Interviewer: What is the target, and what are we starting from?

Designer: It is a PAAR domain-containing protein, and the chain shown may be only one domain of it. PAAR proteins are best known for capping the spike of the bacterial type VI secretion system. The binder is an 80-residue minibinder. All structures and effects here are computed, judged from modelled interfaces and not from any experiment.

Interviewer: Here are the two chains, for reference.
Target: MPAPIRLGDPTTGGGRVISARLGNFATIDGKPVVVRGDRANCQRHHGIFAFLEADDSSTFDDLGIVLQGHRLACGCHALSTLGASFDVTPTAPHAGGVAVAACGRPAV
Starting binder: GEPEVTLEPGRRAHVIIHGDTTRIYIFYKDKDGKERYLKMSFKDKDKAIIFLNILASQNIEVFFSDSDEVPIFKIPPKKQ

Predicted complex (target, then binder):
Amino acid sequence: MPAPIRLGDPTTGGGRVISARLGNFATIDGKPVVVRGDRANCQRHHGIFAFLEADDSSTFDDLGIVLQGHRLACGCHALSTLGASFDVTPTAPHAGGVAVAACGRPAV
Amino acid sequence: GEPEVTLEPGRRAHVIIHGDTTRIYIFYKDKDGKERYLKMSFKDKDKAIIFLNILASQNIEVFFSDSDEVPIFKIPPKKQ
């Protein structure tokens, strides 16, 4: 899974993500995640643009989450500060159990 | 660092799995003490596992249910 984009993450257009409409109710490592329609400023394109791409298979209040590489309306994209260290550690099948591994943290 | 986000005391997650779809209802109390929820939905089990692991790391109690025995339908949604 590509790493989620969070409030304040940089963009390829020299800007940063400036909105997170879910606020503090949906966070990873203390920063709000970003969903479809959230916005970033863009220095290259001189404006504020909404994310038009998101992962619609993963929704928060029916809004797809924005992942690394998802594009803004201006064509730029955000760069996740979670990076390649976003943990997708393979786990045993979860039938009847909960596997616990923190994003950006060692496994419990 | 100064936290941008804090977890409200008493947050808990109820997980309902139907086929490949996982729904996670995160319950919290607003400042007036009313219970509300955030709904997450994942059509991909690998993505659901990632977010379940994140929730568990945030000291949120996680409960699994395979039916509507979860009392989420008696609690108003966050959106309103």

Interviewer: What does the target's site look like?

Designer: It is mixed. There are exposed strand edges at target Ala26 to Ile28 and Ser58 to Phe60, greasy patches around target Met1, Phe25, Phe60, Phe86 and Val88, and acidic residues at target Asp29, Asp55, Asp61 and Asp62. In the starting model, the binder's strand 4 (Lys39 to Phe42) runs along target Ser58 to Asp62. Its helix 1 sets Ile50, Phe51 and Ile54 against the greasy patches, while Lys47 pairs with target Asp55.

Interviewer: The first step is T6R, in the binder's strand 1. What happens?

Designer: Predicted binding is essentially unchanged, so the starting design remains the template. Thr6 has no steady target contact, and neither does Arg6. The pose shifts somewhat, but with nothing touching the target at this position, there is little for the substitution to alter.

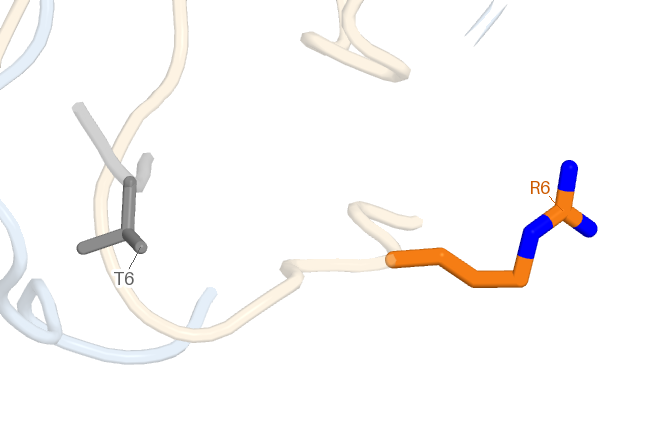
T6R, with the old side chain in gray and the new one in orange; the target is blue in these close-ups, but none of its residues is near enough to be drawn here. Here and below, any dashes link polar atoms that lie close in one sampled model; the text follows the consensus of the predictions, so the two can differ.

Interviewer: Next, I54S, in helix 1.

Designer: It comes out far behind in the prediction, and the template stays. Ile54 packs against target Ile28 and Phe86. With Ser54 the model no longer gives a reliable bound arrangement, so there are no new contacts to read. A likely reason is that a small polar side chain cannot replace the greasy contact Ile54 makes there.

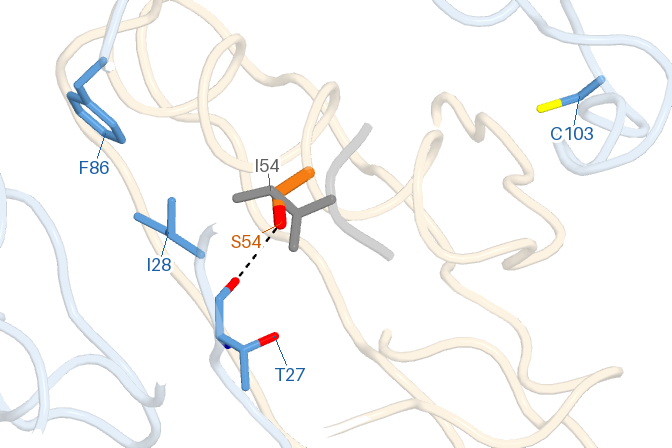
I54S beside target Thr27, Ile28, Phe86 and Cys103.

Interviewer: This step combines three substitutions: Y28T in strand 3, M40K in strand 4 and F64R in strand 5.

Designer: Predicted binding is much reduced, and the template is kept. Tyr28 packs on target Phe25 and Met40 on target Phe60, while Phe64 has no steady contact. The variant has no dependable modelled pose. Swapping two hydrophobic contacts for polar or charged groups probably hurts, but the three changes cannot be separated.

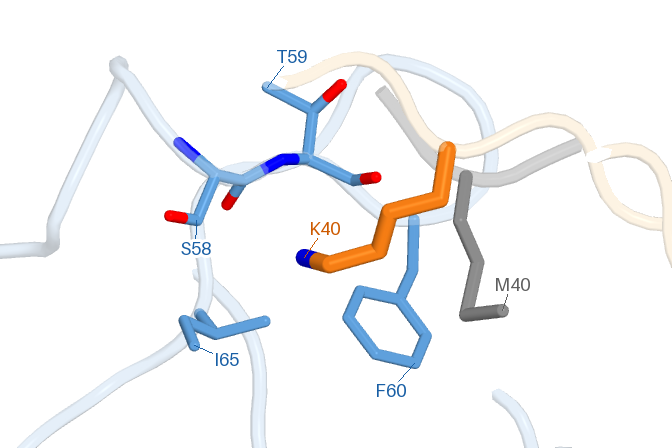
M40K, with the variant laid onto the earlier design's pose, near target Ser58, Thr59, Phe60 and Ile65.

Interviewer: Now E4K, in the loop before strand 1.

Designer: No real change in the prediction, so the template stands. Glu4 only grazes target Asn24, and Lys4 has no steady contact. The pose shifts, and in helix 1 Ile50 loses target Met1 while Ile54 loses target Phe86. Those losses might be expected to cost something, and the contacts do not show what offsets them.

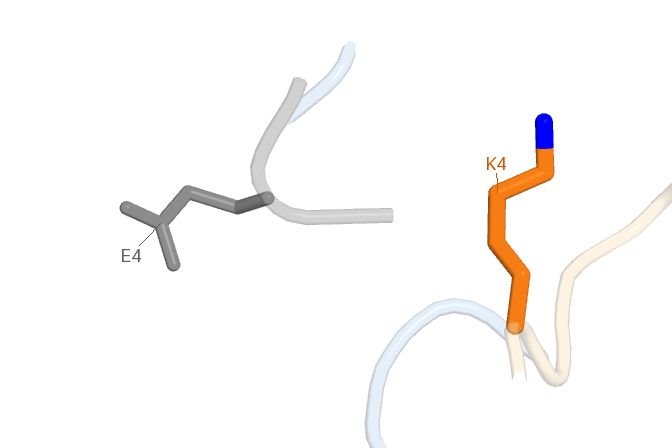
E4K, with the old binder laid onto the new pose; no target residue is near enough to be drawn.

Interviewer: The same loop position is changed again, with two helix 1 residues: E4F, K47L and Q58L.

Designer: This one comes out behind in the prediction and is not carried forward. Lys47 packs on target Met1 and forms a salt bridge with target Asp55; Leu47 keeps the packing but cannot keep the charge pairing. The side chain of Gln58 hydrogen-bonds to the backbone of target Thr27, and Leu58 makes no steady contact. Phe4 gains nothing lasting either. Losing those polar links is a plausible cause, though the blame cannot be divided among the three.

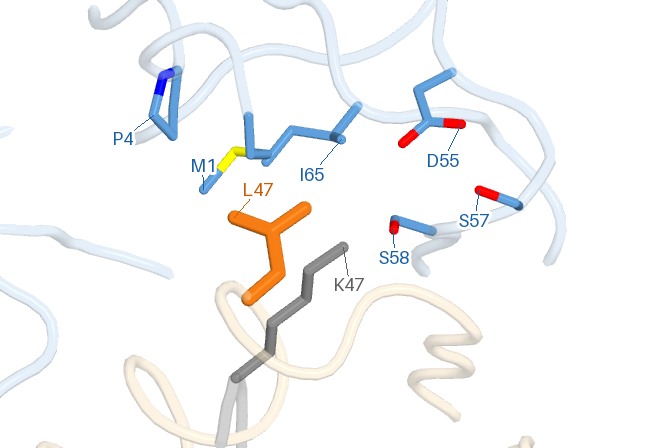
K47L near target Met1, Pro4, Asp55, Ser57, Ser58 and Ile65.

Interviewer: Another triple: E8A in the loop after strand 1, with I50F and S57K in helix 1.

Designer: Predicted binding is improved, and this triple becomes the template. Glu8 has no steady contact, whereas Ala8 pairs backbone to backbone with target Phe25 and packs on it. Phe50 keeps Ile50's packing on target Phe86 and Val88 but gives up target Met1. Lys57, like Ser57, touches nothing steadily. Nearby, binder Pro3 now packs on target Phe86, and Glu4 pairs with target Asp29 through its backbone. The better-seated N-terminal stretch may account for the gain, but no variant isolates which substitution brings it.

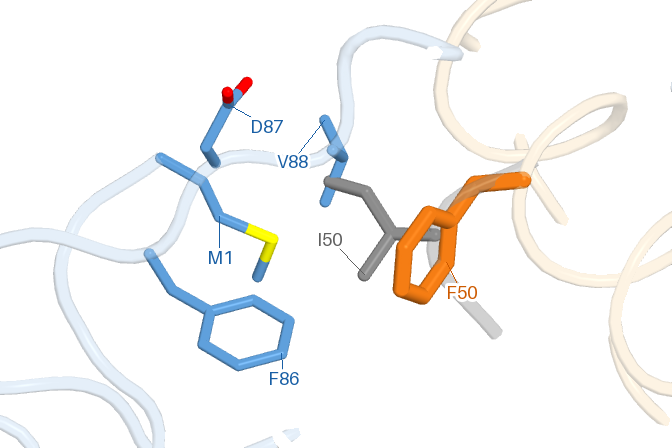
I50F beside target Met1, Phe86, Asp87 and Val88.

Interviewer: On that new template, L52F in helix 1.

Designer: It falls far behind in the prediction, so the template is unchanged. Leu52 only brushes target Ala99, and Phe52 has no steady contact. Binder Asp46 gains packing on target Pro90, while Lys78 lets go of target Leu22 and Phe25. These modest changes do not explain so large a drop.

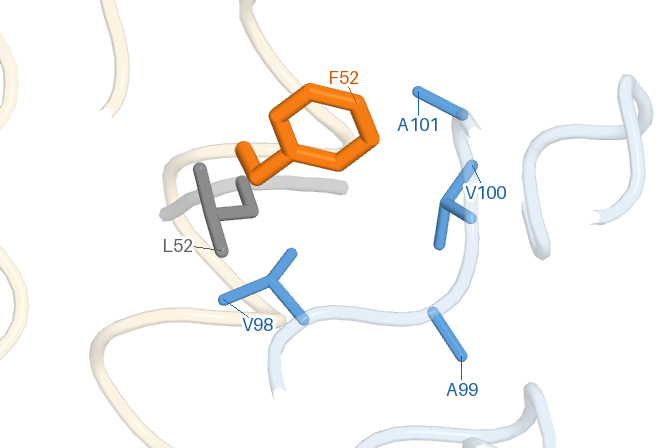
L52F near target Val98, Ala99, Val100 and Ala101.

Interviewer: Then L38D in strand 4, with F50H and K57R in helix 1.

Designer: Predicted binding drops sharply, and the template holds. Leu38 lightly touches target Leu22, Phe25 and Asp61; Phe50 packs on target Phe86 and Val88; Lys57 makes no steady contact. No trustworthy pose comes back for the variant. Placing an acidic Asp38 near the acidic target Asp61 is an obvious suspect, but F50H changes a packing residue at the same time.

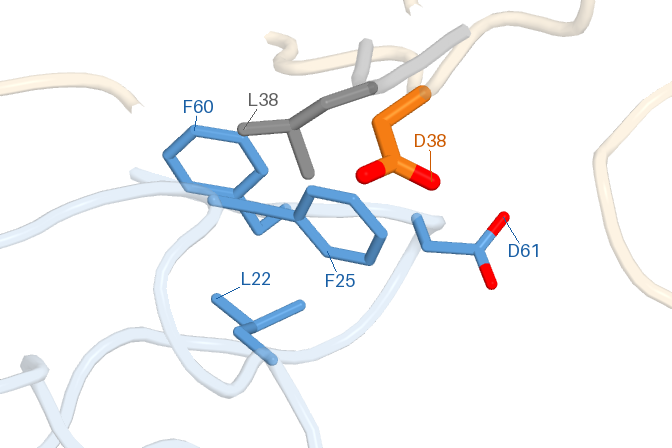
L38D near target Leu22, Phe25, Phe60 and Asp61.

Interviewer: What about F50Y in helix 1, S65N in strand 5 and Q80H at the C-terminus, together?

Designer: The set comes out behind, and the template remains. Tyr50 still packs on target Phe86 and Val88, as Phe50 does. Ser65 loses a faint touch on target Pro106 when it becomes Asn. Gln80 gives up a hydrogen bond to target Arg21, and His80 packs on target Asp61 instead. That lost hydrogen bond may contribute, but the step does not show which substitution matters.

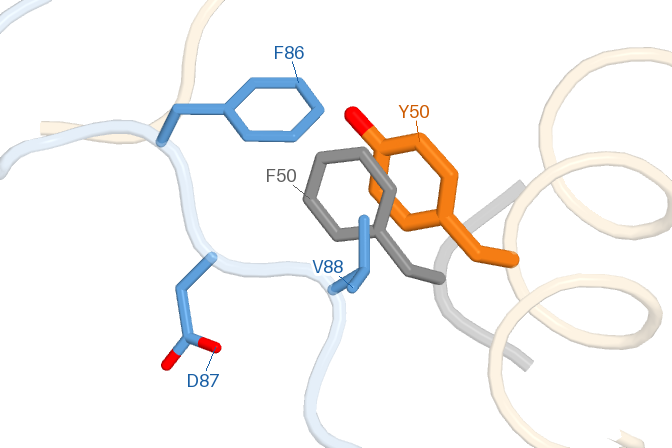
F50Y beside target Phe86, Asp87 and Val88.

Interviewer: Next, M40S in strand 4, K43M in the loop after it, and Q80E.

Designer: Predicted binding is greatly reduced, so the template is kept. Ser40 still reaches target Phe60, and Met43 retains both the backbone pairing and the packing that Lys43 has with target Ser57. Glu80 loses the hydrogen bond to target Arg21. Elsewhere, binder Phe51 loses target Phe60, Lys78 loses target Leu22, and Thr6 gains a hydrogen bond to target Thr27. Ser40 offers much less greasy surface than Met40, which may weaken the packing around Phe60, but the causes stay entangled.

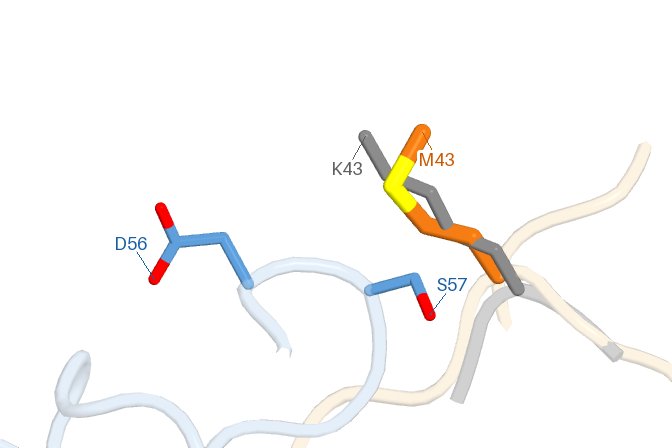
K43M beside target Asp56 and Ser57.

Interviewer: A single substitution now: S65T, in strand 5.

Designer: The prediction barely moves, and the template is retained. Ser65 just grazes target Pro106, and Thr65 has no steady contact. The pose shifts a little. A faint touch at the margin seems to be worth little.

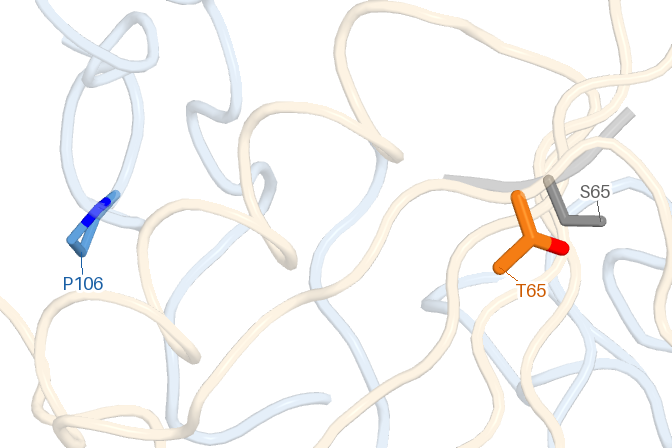
S65T near target Pro106.

Interviewer: And K78L, in the C-terminal loop?

Designer: Predicted binding is about the same, so nothing is carried forward. Lys78 looks busy: its side chain hydrogen-bonds to the backbone of target Arg21 and packs on target Leu22 and Phe25. Leu78 merely brushes target Asp61. Since losing all that costs nothing noticeable, those contacts are probably not central to the interface.

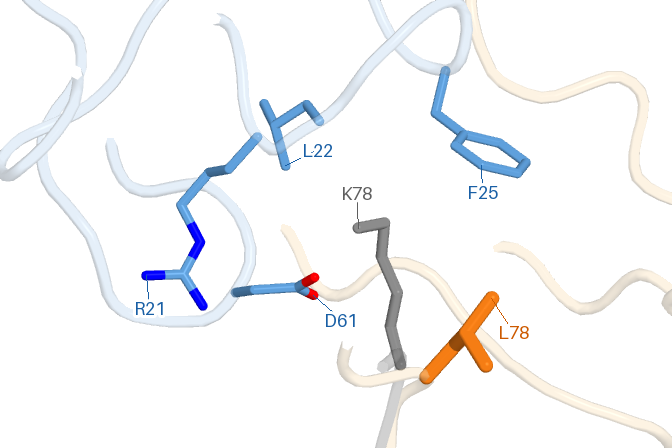
K78L near target Arg21, Leu22, Phe25 and Asp61.

Interviewer: Position 4 again, this time E4D.

Designer: It comes out behind in the prediction, and the template stays. Asp4 keeps the charge and keeps the backbone links to target Asp29 that Glu4 makes. Binder Pro3 even gains packing on target Ile28, while Lys78 loses target Leu22 and Phe25. K78L loses those same contacts without penalty, so they are a weak explanation. The cost of the shorter side chain is not accounted for by the contacts.

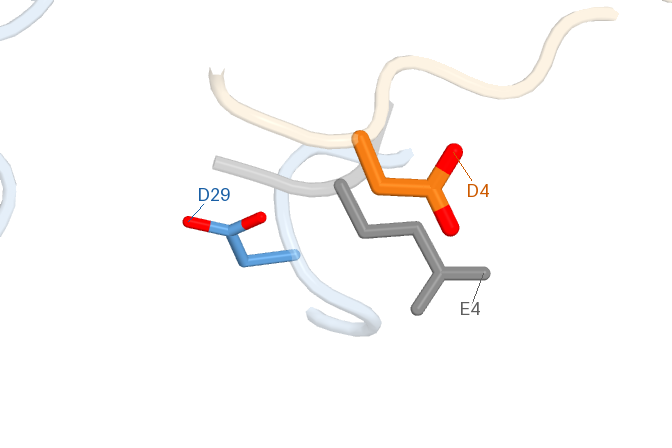
E4D beside target Asp29.

Interviewer: F51W, in the middle of helix 1?

Designer: Predicted binding is reduced, and the template is left alone. Phe51 packs on target Phe60, and so does Trp51. The shifted pose even adds contacts: Thr6 to target Thr27, Lys47 to target Ser57 and Asn53 to target Val98. Lys78 loses target Leu22. The bulkier ring may fit less comfortably in the space Phe51 fills, though the contact list does not prove it.

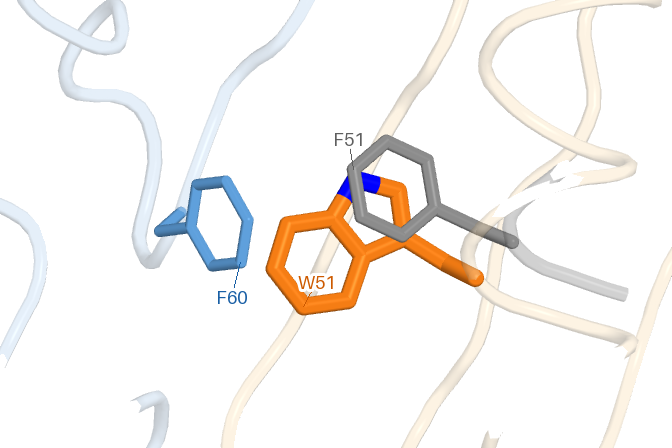
F51W beside target Phe60.

Interviewer: T6R comes back here, now on the improved template.

Designer: This time it comes out ahead, and it joins the template. In this context Thr6 already pairs backbone to backbone with target Thr27, and Arg6 preserves that pairing exactly. The listed contacts therefore do not explain the gain. What the comparison does show is that the same substitution can be neutral in one pose and favorable in another.

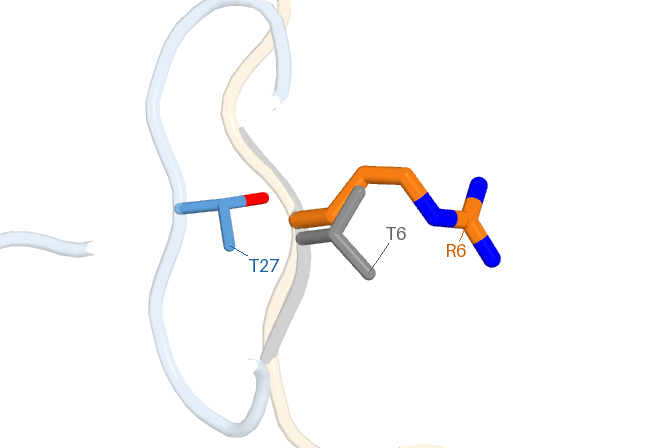
T6R beside target Thr27.

Interviewer: With Arg6 in place, the next step is R6E, I17A in strand 2 and K78Q.

Designer: Predicted binding falls a long way, and the template keeps Arg6. Glu6 loses the backbone pairing with target Thr27, Ala17 loses a light touch on target Arg105, and Gln78 drops Lys78's contacts. Pro3 and Glu4 also come away from target Phe86 and Asp29. New contacts from binder Leu38 to target Phe60 and Asp61, and from Lys47 to target Ser57, do not compensate. The loosened N-terminal stretch is the likeliest cause, with the three substitutions still tangled together.

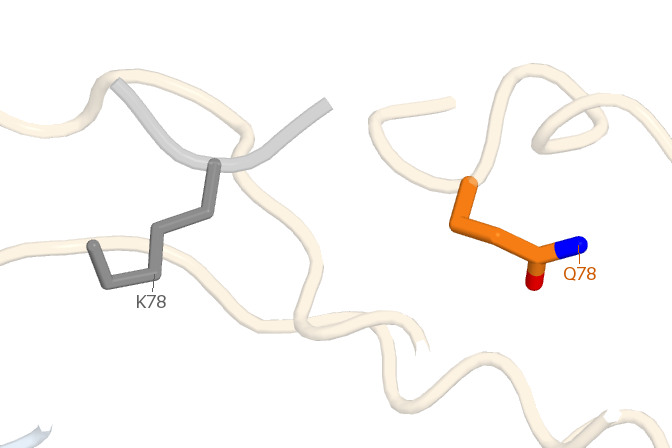
K78Q, with the old binder laid onto the new pose; no target residue is near enough to be drawn.

Interviewer: Then A8I in the first loop, F42K in strand 4 and L52G in helix 1.

Designer: The result is far behind in the prediction, and the template does not change. Ala8 pairs with and packs on target Phe25, and Phe42 packs on target Ser58 and Phe60; Leu52 has no steady contact. The variant yields no pose that can be relied on. Putting a charged lysine where Phe42 packs against another aromatic is a reasonable suspect, but not an isolated one.

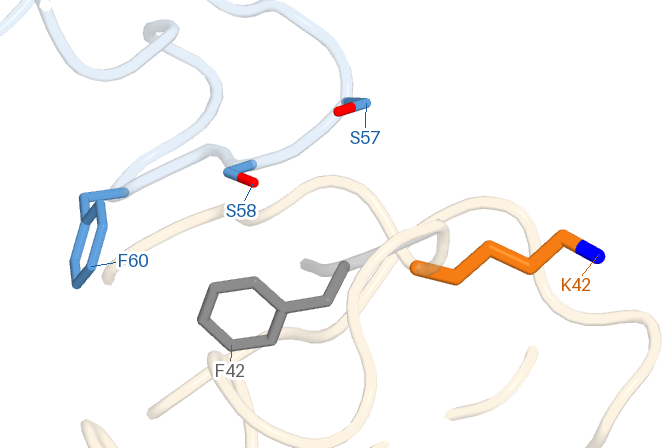
F42K, with the variant laid onto the earlier design's pose, near target Ser57, Ser58 and Phe60.

Interviewer: V5S in strand 1, K43H in the loop after strand 4, and I49E in helix 1?

Designer: Another large predicted loss, so the template stands. Val5 packs on target Ile28 and Ile49 on target Pro90; Ser5 and Glu49 make no steady contact. His43 keeps everything Lys43 has with target Ser57. Pro3 and Glu4 again lose target Phe86 and Asp29, despite new contacts from Leu38 and Lys47. Replacing two hydrophobic contacts with polar and charged groups probably drives the loss, in shares that cannot be told apart.

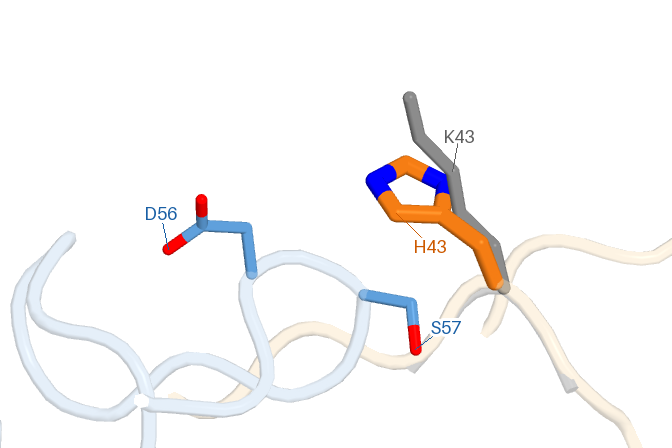
K43H, with the old binder laid onto the new pose, near target Asp56 and Ser57.

Interviewer: And L38R, in strand 4?

Designer: Predicted binding is improved, and L38R enters the template. Leu38 packs on target Phe25. Arg38 keeps that packing, adds a salt bridge with target Asp61, and hydrogen-bonds through its side chain to the backbone of target Leu22. The pose shifts: Val5 gains target Phe86 and Met40 gains target Phe25, while Pro9 and Tyr28 lose Phe25 and Lys78 loses Leu22. A positive charge beside an acidic residue is the natural explanation.

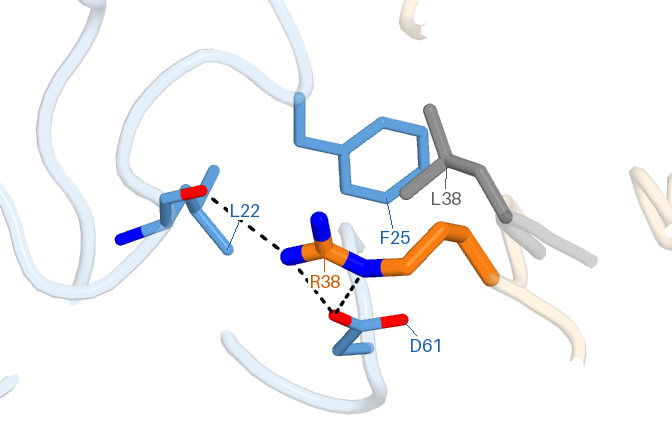
L38R beside target Leu22, Phe25 and Asp61.

Interviewer: So which design stands at the end?

Designer: The one carrying E8A, I50F, S57K, T6R and L38R. It is predicted to be far better than the starting design, with a confidently modelled interface. Whether it binds in reality is unknown.
Final binder: GEPEVRLAPGRRAHVIIHGDTTRIYIFYKDKDGKERYRKMSFKDKDKAIFFLNILAKQNIEVFFSDSDEVPIFKIPPKKQ

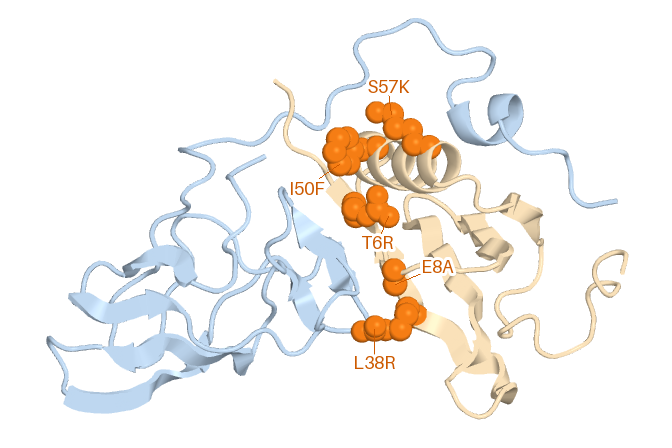
The whole final complex, with the target in pale blue, the binder in pale orange, and the side chains that differ from the start as orange spheres.

Interviewer: What does this target want from a binder?

Designer: The predictions favor three things. The first is an edge that pairs with the target's strands. Binder Glu4, Arg6 and Ala8 link by backbone to target Asp29, Thr27 and Phe25, while Lys39, Ser41 and Lys43 do the same along target Asp61, Thr59 and Ser57. Side chains here should leave that pairing intact. Arg suits position 6 once the pairing exists, and Glu4 is better left alone than shortened to Asp.

The second is greasy side chains facing the greasy patches: Val5 on target Ile28 and Phe86, Met40 and Phe42 on target Phe60, Phe50 on target Phe86 and Val88, and Phe51 on target Phe60. The clearest warning is I54S, a lone substitution with a large predicted loss. Polar or charged replacements at positions 5, 40, 42, 49 and 50 appear only in losing combinations, so they are suspects, not proven causes. Bigger is not safer either: F51W and L52F both lose on their own.

The third is positive charge facing the acidic residues. Arg38 with target Asp61 is the best-isolated case. Lys39 with target Asp62 and Lys47 with target Asp55 follow the same logic, though K47L is tested only alongside other changes. Acidic side chains near these aspartates are best avoided.

Interviewer: And where is there freedom?

Designer: At the edges. S65T and K78L each leave predicted binding about where it was, even though Lys78 shows several contacts. A long contact list at one residue does not guarantee that the residue matters, and a substitution that does nothing in one template, as T6R first does, may be worth trying again in a better one.